Side-chain changes in an antibody Fv designed against an Ezakiella FeoA family protein

Target sequence: MRTIEDLKINETATVKKLHGDTAVKKHIMDMGITKGTDVTLVKVAPLGDPMELRVRGYELSIRAAEAKKIEIE

Starting Fv: VH: QVQLQQSGAEVKKPGESLKISCEASGYTFTDHFIGWVRQMPGKGLEWMGIIDPFYNDPRYSPPFQGQVTITADRSITTAYLEWSSLKASDTAMYYCARVVYTEDEFAFDPWGQGTLVTVSS VL: DIQMTQSPDSLAVSLGERATINCESSQTLLYKADNKNVLAWYQQKPGQPPKLLISWASNRASGVPDRFSGSGSGTSFTLTISSLQAEDVAVYYCQQLLGKILTFGQGTRLEIK

The site comprised the target's A45–P50 loop, the V42–V44 strand before it, and a patch formed by R63, the A64–K68 helix and E5. Heavy-chain residues are prefixed H:, light-chain residues L:, and target residues have no prefix; numbering is sequential along each chain. Initially, CDR-H2 faced R63 and the helix, while CDR-H3, CDR-L1 and CDR-L3 surrounded P46 and L47. Each round altered the best sequence so far, the working design, and was compared with it. All structures and outcomes came from a prediction model, and real binding may differ.

In round 1, H:F33I/H:R59L/L:G99H was predicted to bind much more weakly. Previously, H:F33 lay against D49, H:R59 hydrogen-bonded to the L47 backbone, and L:G99 grazed L47. Leucine cannot form that bond and histidine needs more room than glycine, but the variant could not be placed reliably, leaving the cause uncertain.

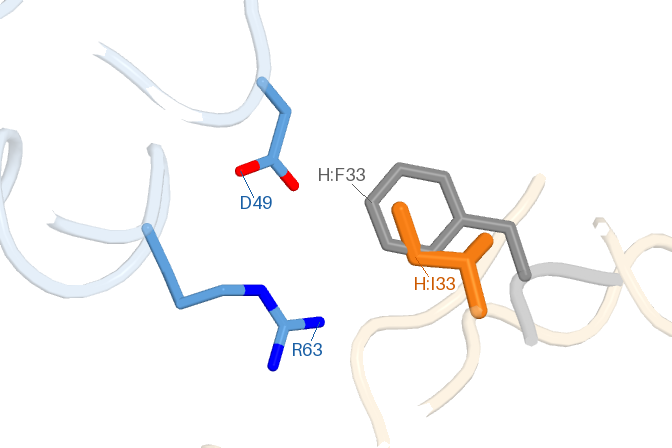
H:F33I near D49 and R63, with the old side chain gray, the new one orange and target residues blue. The close-ups each come from a single predicted structure, whose polar contacts are dashed; a bond that most other predictions lack is treated as absent in the text.

Round 2, H:F33I/H:Y55F/H:F106R, gave weaker predicted binding. Isoleucine at H:33 only brushed L47 and D49. H:F55 kept the tyrosine's packing on R63, A65 and E66 and reached V24, but lost the hydrogen bond to E66. H:R106 exchanged packing on P46 and L47 for hydrogen bonds to the P46 and D49 backbone. The new contacts apparently did not make up for those lost.

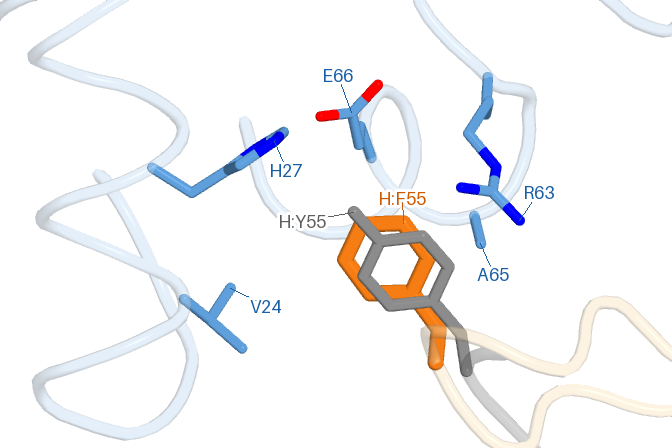
H:Y55F with V24, H27, R63, A65 and E66.

The single change H:R59Q, in round 3, was predicted to bind more weakly. No dependable complex was obtained. Glutamine can donate hydrogen bonds, but it is shorter than arginine and uncharged, so reach to the L47 backbone or charge near the acidic D49 may have mattered.

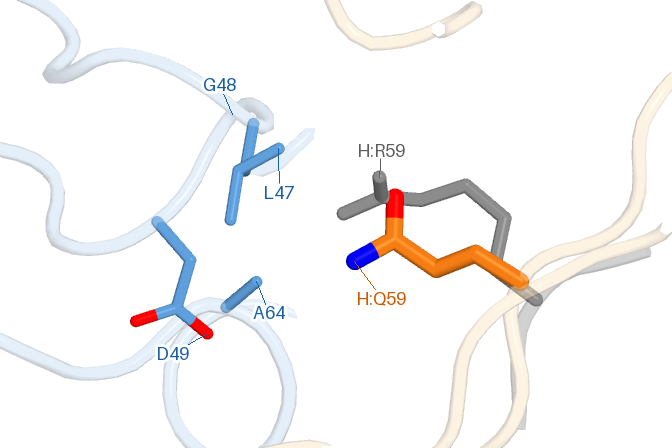
H:R59Q with L47, G48, D49 and A64.

Round 4 combined H:Y55F/L:Y31H/L:L98I, and the variant was predicted to bind far more weakly. Besides removing the hydroxyl that bonded to E66, it altered L:Y31, which had covered A45 and P46, and L:L98, which had packed on P46 and made a backbone hydrogen bond with L47. The binding geometry was too uncertain to apportion the loss.

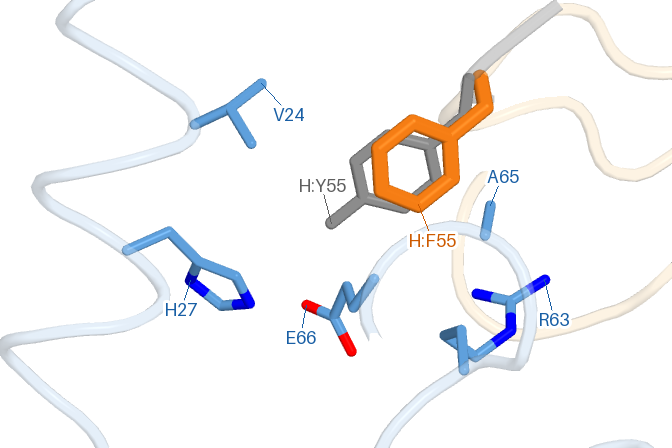
H:Y55F beside V24, H27, R63, A65 and E66.

With H:F33Y/H:Y55F/L:L98Y in round 5, the Fv was expected to bind more weakly. H:Y33 added a hydrogen bond to D49, whereas H:F55 touched V24 but lost both the E66 bond and packing on R63. L:Y98 kept the backbone bond with L47 but left P46, as did H:Y101, which moved to A45 and P50. These losses may have outweighed the gains, which included L:V38 meeting P46.

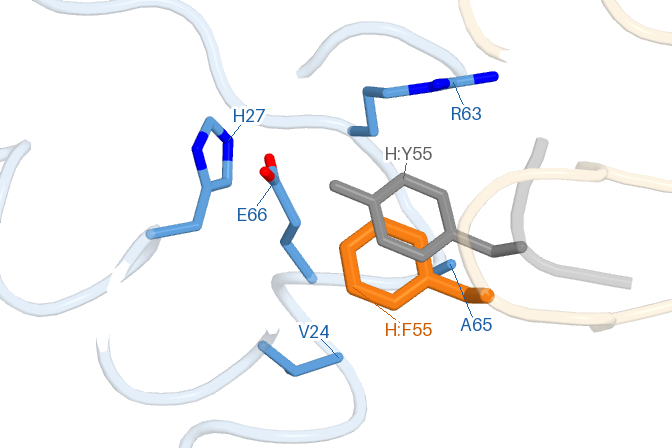
H:Y55F and target residues V24, H27, R63, A65 and E66.

In round 6, H:F33V/L:K100M was predicted to bind more weakly. The ring that rested on D49 became a small branched side chain, and the lysine beside G48 lost its charge. The model did not settle on a complex, so neither effect could be traced.

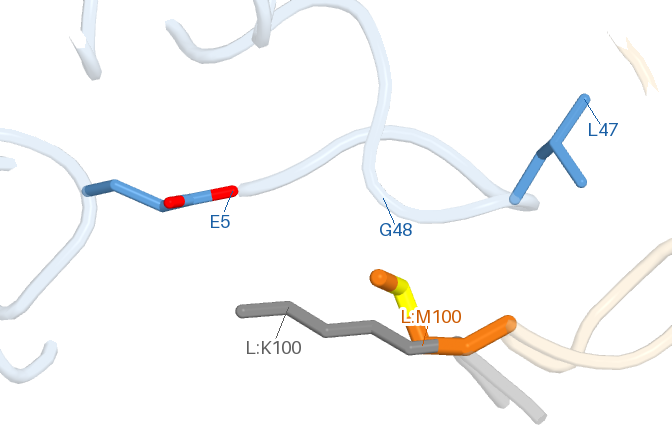
L:K100M with E5, L47 and G48.

Round 7 tested L:L102F alone, and predicted binding was weaker. The original leucine packed against L47. A larger, rigid ring may fit that space poorly, although no trustworthy structure was available to show this.

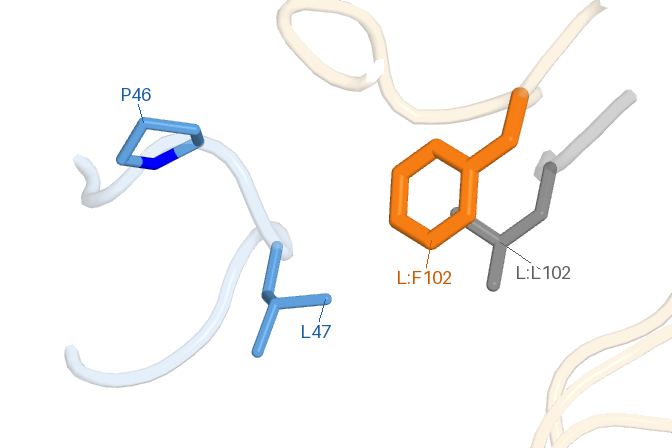
L:L102F with P46 and L47.

The round 8 pair, H:D52Y/H:D57S, was also predicted to bind more weakly. The aspartates had formed salt bridges with R63 and K68, respectively, and neither replacement carries a charge. Relieving the close approach of H:D52 to the like-charged D49 was apparently not enough, though the variant's placement was uncertain.

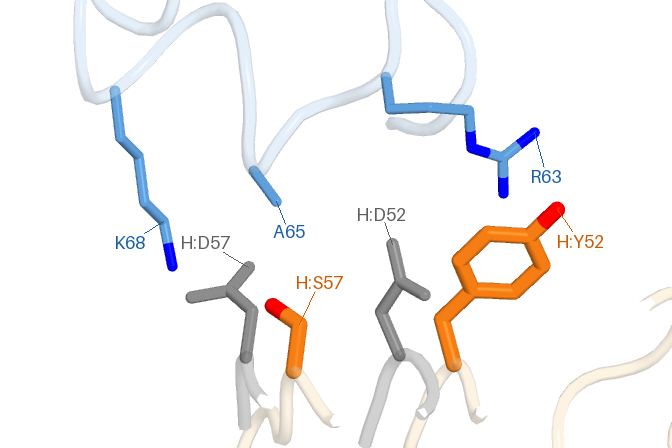
H:D52Y and H:D57S with R63, A65 and K68.

In round 9, H:F54L/H:V99P was predicted to bind more tightly and became the working design. H:L54 packed on R63, where phenylalanine had made no steady contact, and H:P99 packed on L47, which valine had only grazed. H:T30 gained a backbone hydrogen bond to R63, H:I50 reached L47 and L:V38 reached P46, while H:F106 left L47. A closer fit at both patches was a plausible explanation, with neither change tested alone.

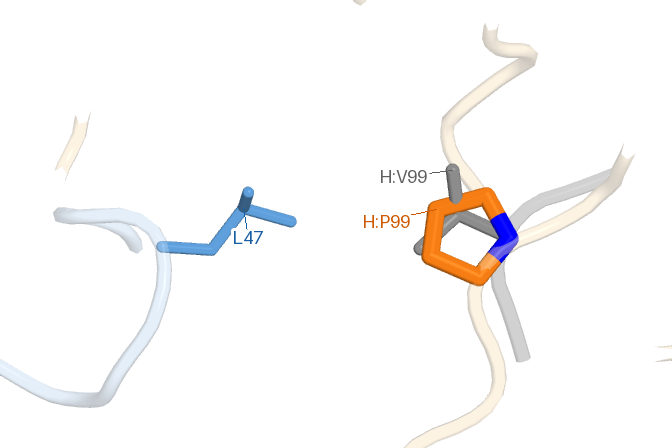
H:V99P with L47.

Round 10 introduced H:D57Y/H:Y101Q/H:F106L, which was predicted to bind more tightly and was carried forward. H:Y57 gave up the K68 salt bridge but hydrogen-bonded to E5 and packed across A64, A65 and K68. Small alanines leave room for a ring to lie against a helix, which may have offset the lost charge pair. H:Q101 and H:L106 both stayed on P46. H:R59 gained a salt bridge with D49 and L:L97 met L47, while H:I50 and L:L98 lost packing. The benefit could not be assigned to one change.

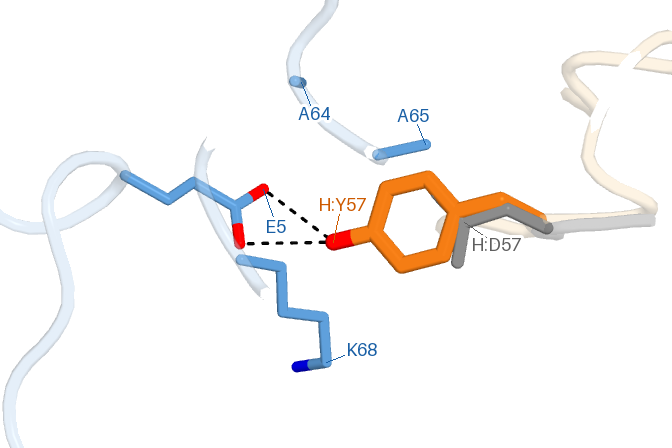
H:D57Y with E5, A64, A65 and K68.

L:A33Y, in round 11, gave tighter predicted binding and was retained. Alanine had scarcely reached K43, whereas tyrosine packed on it, as an aromatic ring can along a lysine's hydrocarbon stem. H:Q101 also shifted from P46 to L47 and hydrogen-bonded to the L47 and D49 backbone, while the H:R59 salt bridge and a backbone bond between L:L97 and L47 disappeared. The gain belonged to this one change, but may have arisen partly through that rearrangement.

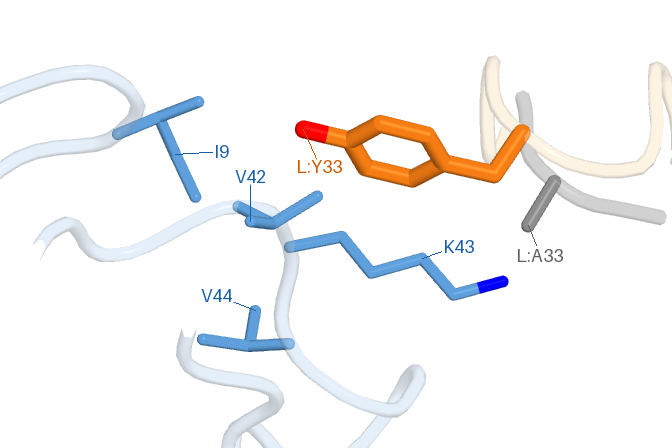
L:A33Y with I9, V42, K43 and V44.

In round 12, H:D52E/H:L54F/H:Y57R was predicted to bind much more weakly. H:E52 kept the R63 salt bridge and no longer crowded D49, but H:F54 made only glancing contact with R63. H:R57 formed a salt bridge with E5 and a hydrogen bond to the A64 backbone, yet replaced packing on K68 with a nearby like charge. That repulsion and the looser packing could have contributed.

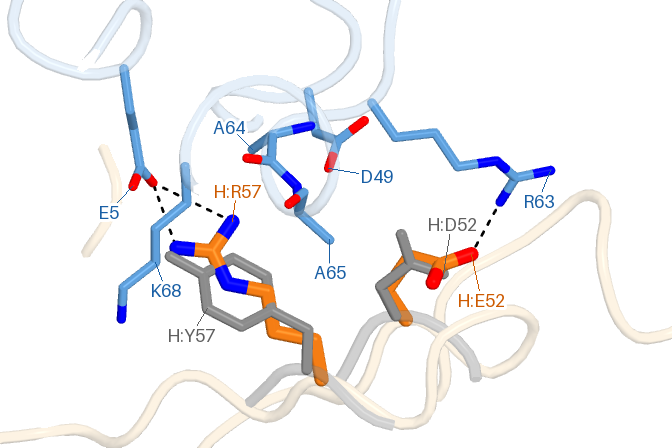
H:D52E and H:Y57R with E5, D49, R63, A64, A65 and K68.

Round 13, H:Y55P alone, was predicted to bind more weakly. Proline touched only A65, giving up the packing on R63 and E66 and the hydrogen bond to E66. Those losses probably accounted for the result, although proline also constrains the loop backbone.

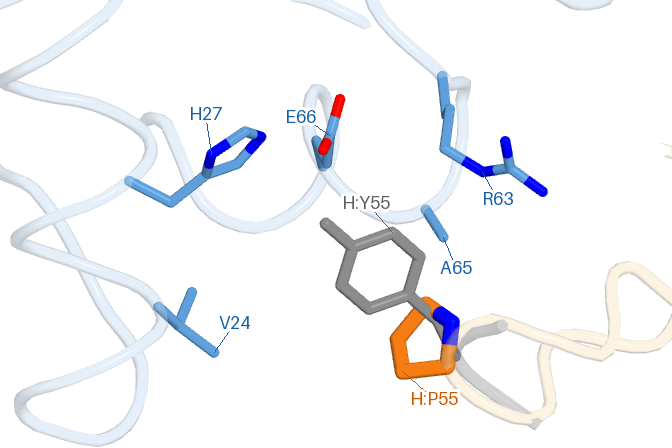
H:Y55P with V24, H27, R63, A65 and E66.

For H:Y57F/H:P99G/L:L98H in round 14, predicted binding was far weaker. H:F57 kept the helix packing but lost the hydrogen bond to E5. H:G99 and L:H98 lost their predecessors' light contacts with L47 and P46, respectively. H:Q101 also let go of L47, and H:L106 of P46, despite new contacts to those residues from H:I50, L:L97 and L:K100. Replacing proline with flexible glycine may have loosened CDR-H3.

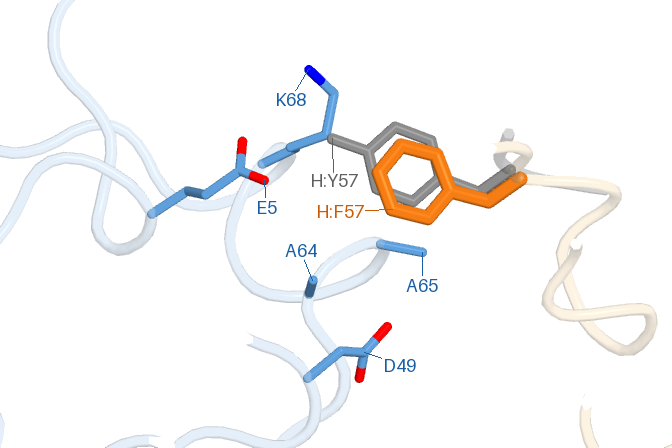
H:Y57F with E5, D49, A64, A65 and K68.

Round 15 combined H:Y55P/H:R59K, and the Fv was predicted to bind much more weakly. Proline again touched only A65. Lysine formed a salt bridge with E5 in place of the arginine's bond to the L47 backbone, and H:D52 lost packing on R63. The drop exceeded that for H:Y55P alone, suggesting that positive charge at H:59 was insufficient without arginine's reach and hydrogen-bonding geometry.

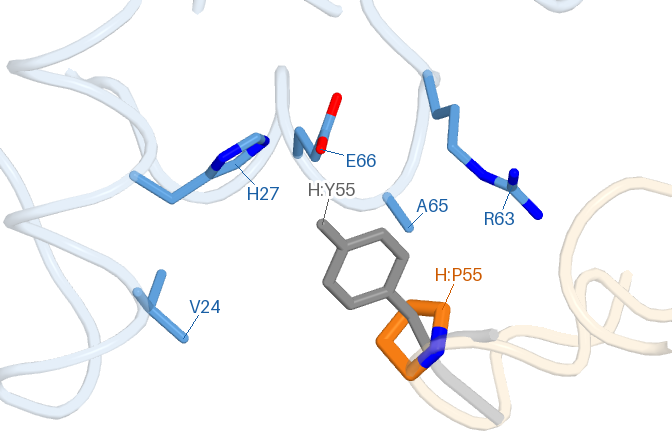
H:Y55P beside V24, H27, R63, A65 and E66.

In round 16, H:L54F/L:Y31H was expected to bind more weakly. H:F54 still packed on R63. L:H31 retained the tyrosine's hydrogen bond to the V44 backbone and its packing on A45 and P46, but no longer packed on V44. Meanwhile, L:Y33 reached I9 and L:W56 reached P46, so the contacts did not clearly explain the decline.

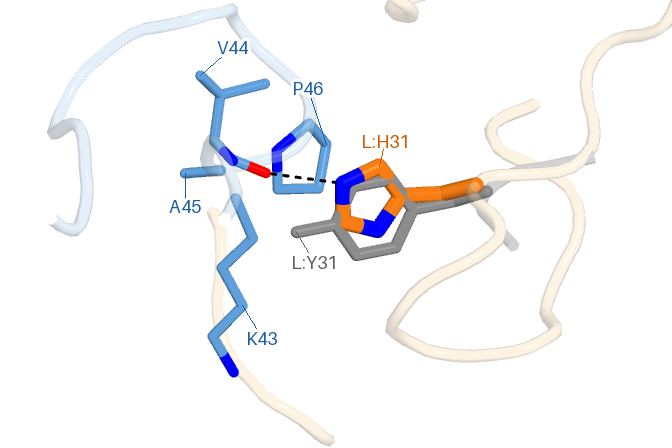
L:Y31H with K43, V44, A45 and P46.

Round 17, H:Y55N/H:R59E/L:Y33Q, was predicted to bind far more weakly. It removed the rings that packed on the R63 patch and on K43, and reversed the charge of the residue bonded to the L47 backbone. Glutamate there might be repelled by D49 or E5, but no reliable structure emerged to support this.

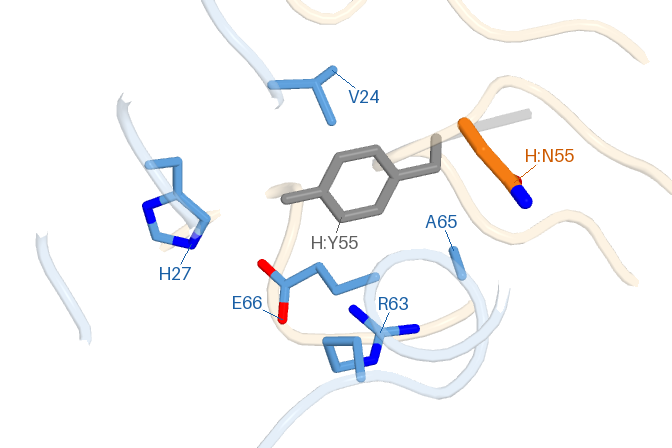
H:Y55N with V24, H27, R63, A65 and E66.

The best design overall was that of round 11, carrying H:F54L/H:D57Y/H:V99P/H:Y101Q/H:F106L/L:A33Y. Its interface was modelled with confidence, and it was predicted to bind much more tightly than the starting Fv.

Final Fv: VH: QVQLQQSGAEVKKPGESLKISCEASGYTFTDHFIGWVRQMPGKGLEWMGIIDPLYNYPRYSPPFQGQVTITADRSITTAYLEWSSLKASDTAMYYCARPVQTEDELAFDPWGQGTLVTVSS VL: DIQMTQSPDSLAVSLGERATINCESSQTLLYKYDNKNVLAWYQQKPGQPPKLLISWASNRASGVPDRFSGSGSGTSFTLTISSLQAEDVAVYYCQQLLGKILTFGQGTRLEIK

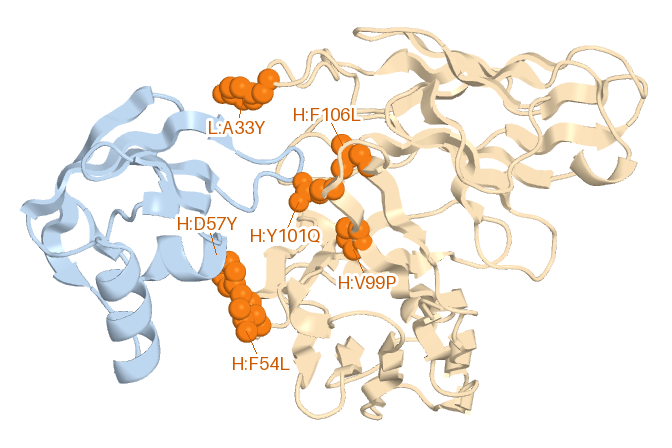
The whole final complex, with the target pale blue, the binder pale orange and side chains that differ from the start as orange spheres.

The predictions favored a binder that enclosed P46 and L47 with nonpolar side chains and supplied hydrogen bonds to the exposed backbone of their loop. H:F33, H:L106, L:V38, L:L97 and L:L102 provided packing, while H:R59 and H:Q101 provided donors, and L:G99 paired with the P46 backbone. Tyrosines at L:31 and L:33 extended the interface along K43–P46. On the other patch, the preferred arrangement was an acid at H:52 and a leucine at H:54 against R63, with tyrosines at H:55 and H:57 lying on the helix and bonding to E66 and E5.

Single changes argued for an aromatic side chain at L:33, and against glutamine at H:59, proline at H:55 and phenylalanine at L:102. Evidence from combined changes was less specific, but disfavored shrinking H:F33 or L:Y31, removing the hydroxyls at H:55 and H:57, placing a positive charge beside K68, and putting glycine at H:99. Overall, the predictions favored close packing combined with hydrogen bonds, and a new salt bridge did not by itself ensure tighter modelled binding.